# Shaping a minibinder against a Caldicellulosiruptor nucleotidyltransferase domain

Let's begin with a leucine. It sits midway along a helix of our target, a nucleotidyltransferase domain-containing protein from Caldicellulosiruptor, where helices 2 and 4 of a 72-residue minibinder both come to meet it.

Here is the target: MVKDEIVKVLREYFEKDDKVIFAYLFGSYARGNANKSSDIDIAVYIKKGKDVTENLLYQLDTKKNLEKILGKEVDFVILNDADPLLKHEVFSDGILIIDKDHDLYVDVRVKNFYEYMDKKKYLEICALYQREYFMDGKKRDCNSKG

And here is our starting binder: GFARARRLIDALVAANRAGDLARITDVLRDLAREAHANPGPRQAADYLAQVRPLFSRSDRRIIAQIIRLFRQ

The predicted pose of the binder on its target:
């Protein structure tokens, strides 16, 4: 299945879904290097429901529906609560499928940029500190964040 | 408590071994509902965390969300 066909199918699907504010195709299909075993990576920013469980059930239902339509495994991600590194990947390498509220879309991109820069700086400091720590024969864990 | 969550996690692992994508999704829905109804059993969250590496990247993300529901 070609990238342009996937985008058209997804645009038509999400156009009818009032929960979706904007959506991206990302990963190997967006980069153009997908193979037969590749998942279709899809990310959406939604109008969040009142409770976390409702949003999770929406995510599961949508994943199942899209897998049926597309005939392949789908990695369906809700951007609202996604890790800043994942959001950065989506925004950097992805293809915007639909944008129903451009002002909000811009606000989300700007907030993510700052979150990503903070996360990147933190990881760079941890990597530098790890090099010095290993040279002294000790080990530290920089991955854990509460 | 944990008895129903444990049975659902066992079913999830079995569905994953079978490669049954639709069944995996159905069991994940049941787990999400269970975590909503009975939040807080650490054993359920711990068991899910233990089996999570067996799953696809897509399913691992969803399982992480369900773990958070069981932990609050």

That leucine is the target's L60. Every structure and binding effect you will hear about is computed rather than measured. Each round makes one substitution in the best design so far.

## Helix 4 against the target

We start with I62V, at a binder isoleucine that rests against the target's L60 and K63. With I62V in place, the binder is predicted to underperform the starting design. The variant has no reliable modelled pose, so we can only suspect that the shorter valine leaves a gap.

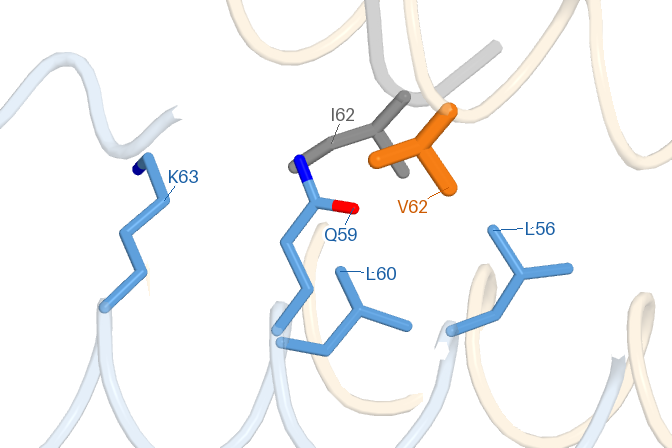
I62V near the target's L60 and K63, with the old side chain gray, the new one orange and target residues blue. In every panel, a dashed line is a polar contact in that particular model; the description keeps to bonds found in a majority of the models.

Next, R61W replaces an arginine that forms a salt bridge with the target's D75 and touches V77. This variant is a weaker binder in the prediction. Its placement is also uncertain, though tryptophan has no charge to offer the aspartate.

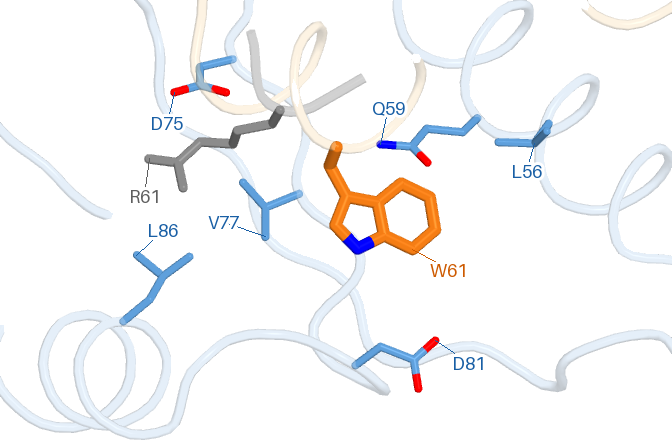
R61W beside the target's D75 and V77.

## Position 25 on helix 2

T25I changes a threonine lying against the target's L60 and K64. Next to the starting design, the variant is predicted to bind far better, and we carry it forward. Isoleucine keeps those neighbors and reaches K63, probably giving the leucine and the lysines' hydrocarbon stems a better nonpolar partner. Meanwhile, the binder's S58 shifts its hydrogen bonding from the target's V74 backbone to K63 and E73.

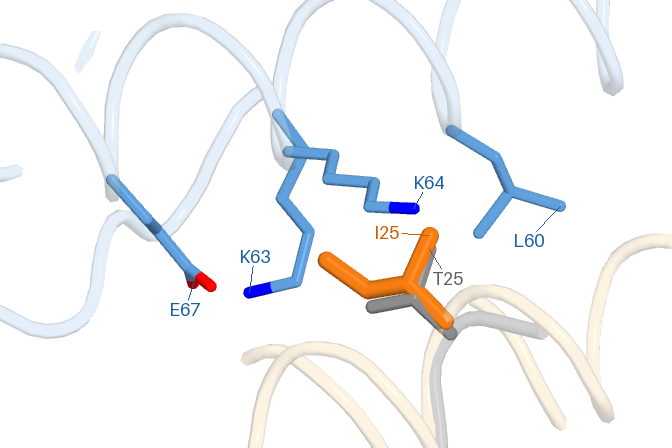
T25I among the target's L60, K63 and K64.

I25Y puts an aromatic ring where isoleucine meets the target's L60, K63 and K64. The computed outlook is strongly negative, so isoleucine stays. Tyrosine hydrogen-bonds to the target's D61 but leaves K63, and the binder's D26 loses its salt bridge to the target's K64. The ring may be too bulky here.

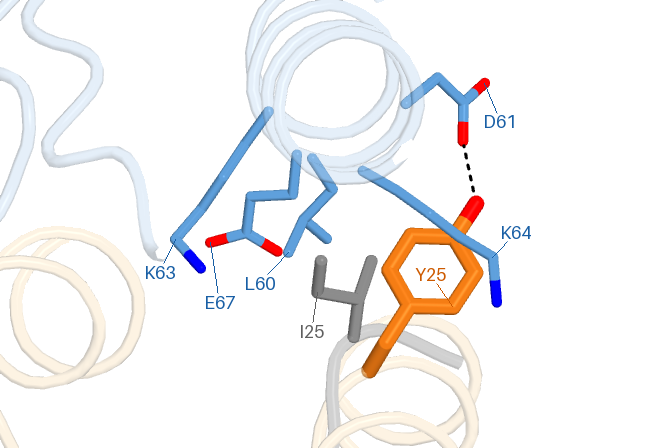
I25Y with the target's L60, D61, K63 and K64.

## Around the target's D75

R61Y returns to the arginine paired with the target's D75. This substitution greatly weakens predicted binding. Tyrosine only grazes the target's Q59. Both aromatic replacements fall short, which suggests that the positive charge matters.

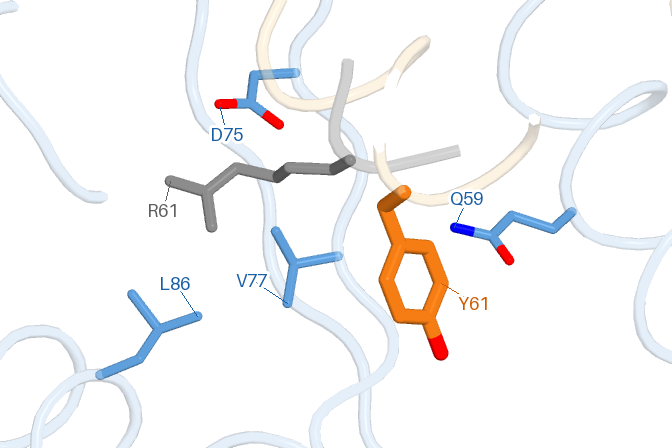
R61Y near the target's Q59 and D75.

S58Y replaces a serine that hydrogen-bonds to the target's K63 and E73 and touches D75. Now, with this substitution, modelled binding gets much worse. Tyrosine finds the target's Q59 and F76, but the binder's R57 loses its bridges to D41 and D75, and the binder's S56 lets go of E73. The ring seems to gain contacts at its neighbors' expense.

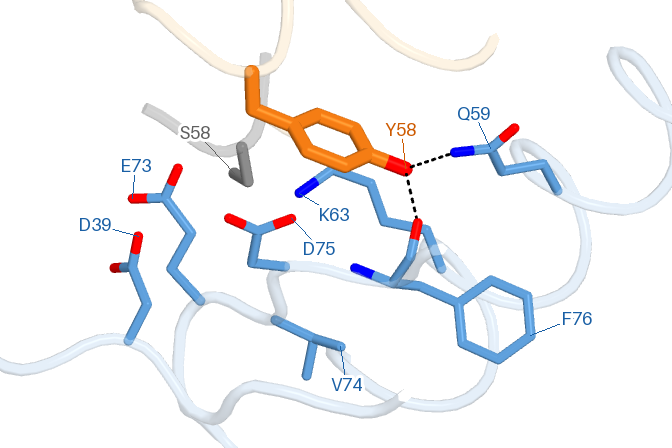
S58Y with the target's Q59, K63, D75 and F76.

## Helix 2 along the target's helix

R29K changes an arginine that lies over the target's L57 and L60 and pairs with D61. With R29K in place, the binder is expected to outperform the best design so far, and lysine joins I25. It keeps the same partners, so the contacts don't explain the gain.

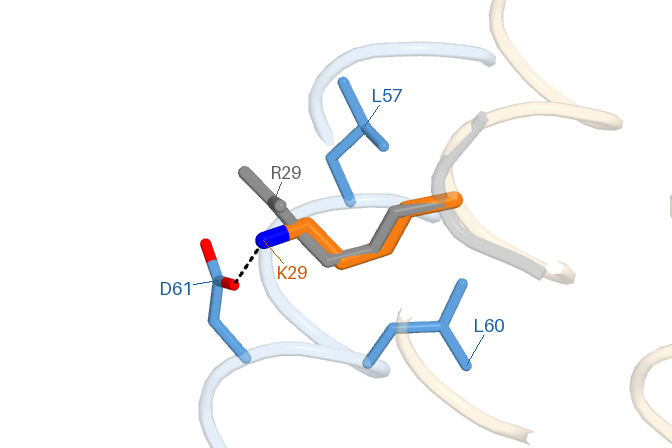
R29K beside the target's L57, L60 and D61.

D26R reverses the charge of an aspartate bridged to the target's K64. The variant is a far weaker predicted binder. Arginine finds no lasting partner, and the likely cost is trading an attraction for a positive charge near a lysine.

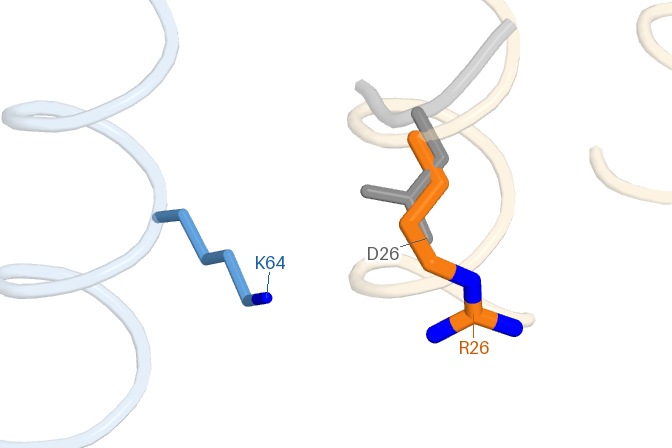
D26R and the target's K64.

I25S revisits the isoleucine against the target's L60, K63 and K64. Next to the best design so far, this variant is computed to bind worse. Serine retains only K64. With threonine and tyrosine also behind isoleucine, the position appears to suit a medium-sized nonpolar side chain.

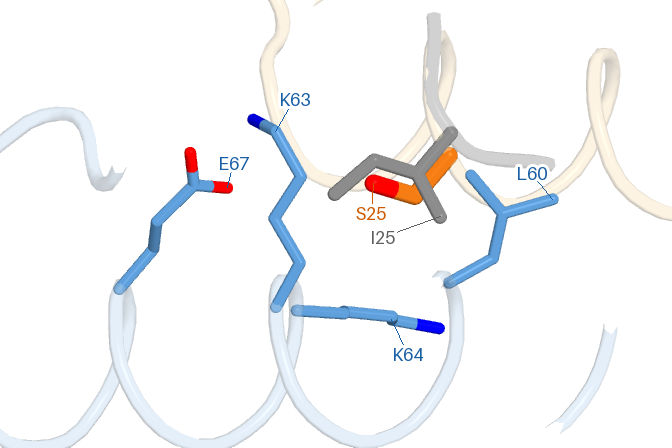
I25S among the target's L60, K63 and K64.

K29E changes the lysine that covers the target's L57 and L60 and bridges to D61. The predicted outlook is sharply negative. Glutamate keeps the leucine contacts and even pairs with the target's K64, but it sits close to D61, where repulsion probably outweighs that gain.

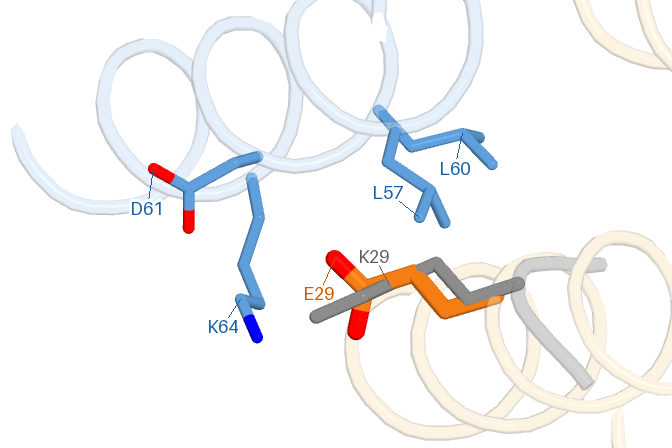
K29E with the target's L57, L60, D61 and K64.

A32I enlarges an alanine that touches the target's L56. This substitution weakens modelled binding. Isoleucine reaches the target's T53, L57 and L60 as well, so notice that more contact need not mean a better fit. It may crowd the helices.

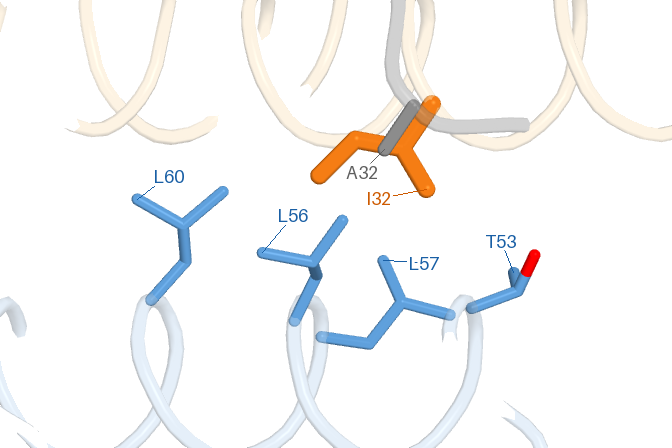
A32I facing the target's T53, L56, L57 and L60.

L28Q replaces a binder leucine nestled against the target's L60. When it comes to L28Q, predicted binding gets much worse. There is no dependable pose to inspect, but a polar amide is plausibly a poor substitute in a contact between leucines.

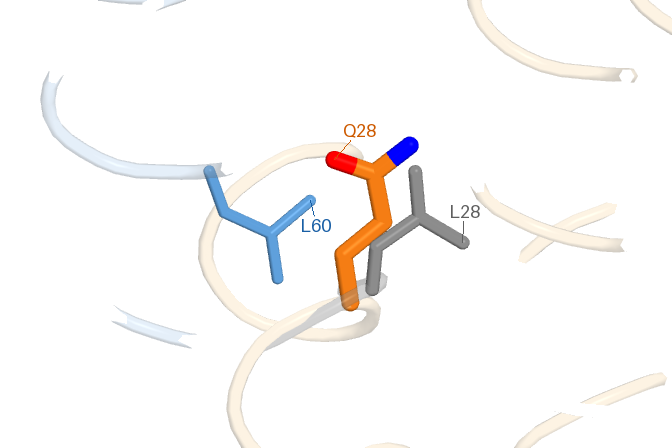
L28Q next to the target's L60.

## Near the target's E67 and E73

L21R changes a helix 2 leucine that leans on the target's E73. With L21R in place, the binder is predicted to outperform the best design so far, so we keep it alongside I25 and K29. Arginine forms salt bridges with the target's E67 and E73, apparently enough to offset the nearby K63. The binder's R57 also gains a bridge to the target's D39.

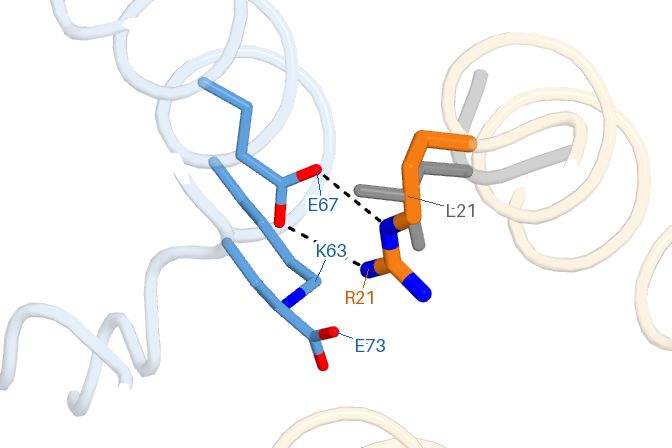
L21R with the target's K63, E67 and E73.

R21E flips the charge that now pairs with the target's E67 and E73. This variant is expected to be a far weaker binder. Glutamate bridges to the target's K63 but faces those same acids, suggesting that this patch is negative on balance.

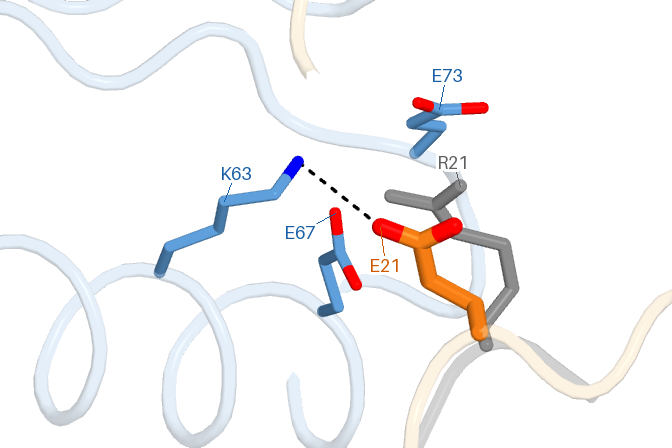
R21E with the target's K63, E67 and E73.

## Polar contacts across both helices

K29R restores arginine where lysine meets the target's L57, L60 and D61. Next to the best design so far, it is predicted to bind about equally well, and lysine stays. Arginine keeps L57 and the D61 bridge, though not L60. Lysine's earlier edge doesn't reappear with R21 present, so the safer inference is a preference for positive charge.

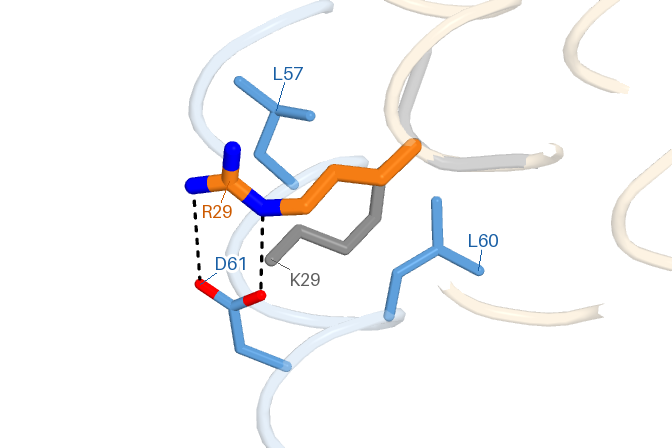
K29R beside the target's L57, L60 and D61.

S58K lengthens the serine that hydrogen-bonds to the target's K63 and E73. The computed outlook is strongly unfavorable. Lysine pairs with the target's D39, while the binder's R57 loses its bridges to D39 and D41, and the binder's S56 loses its bond to E73. As with tyrosine, a large side chain seems to disrupt the surrounding network.

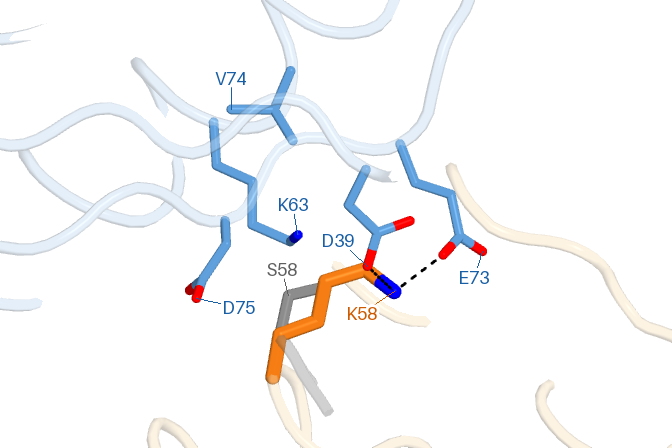
S58K among the target's D39, K63, E73 and D75.

H36Q replaces a helix 2 histidine that touches and hydrogen-bonds to the target's T53. This substitution leaves predicted binding about as it is, so histidine remains. Glutamine still touches T53 and bonds to the target's D51 instead, perhaps an even exchange.

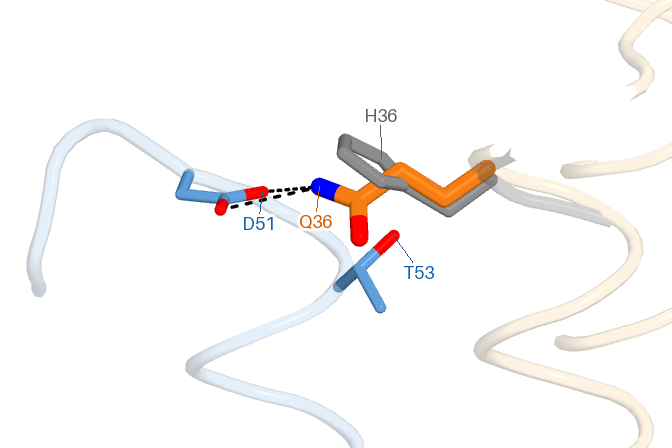
H36Q near the target's D51 and T53.

## What this target wants

The best design overall is T25I+R29K+L21R, predicted to bind far better than the start, with a confidently modelled interface.

Here is its sequence: GFARARRLIDALVAANRAGDRARIIDVLKDLAREAHANPGPRQAADYLAQVRPLFSRSDRRIIAQIIRLFRQ

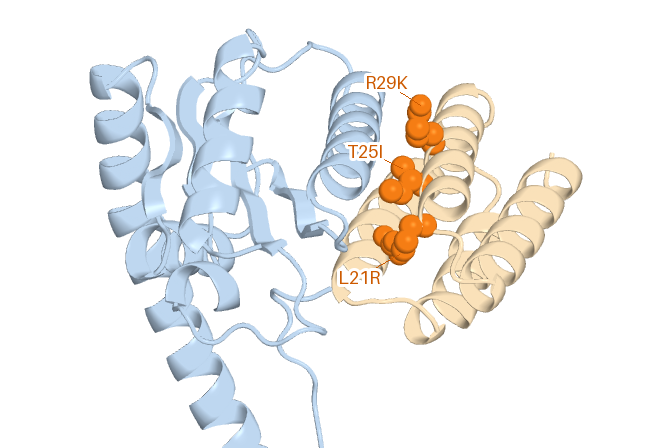
The final complex, with the target pale blue, the binder pale orange and the side chains from T25I+R29K+L21R as orange spheres.

The predictions favor a closely fitted nonpolar center around the target's L56 and L60: isoleucine at binder positions 25 and 62, leucine at 28 and a small alanine at 32. Around that center, they favor complementary charges. That means arginine at binder position 21 for the target's E67 and E73, lysine or arginine at 29 for its D61, aspartate at 26 for its K64, and arginine at 61 for its D75. A small serine at binder position 58 appears to let the neighboring R57 reach the target's aspartates, while position 36 accepts histidine or glutamine.

They disfavor reversing those charges, shrinking the central side chains or making them polar, and placing aromatic rings at binder positions 25 or 61 or extra bulk at 32 or 58, even when the larger residue makes new contacts of its own.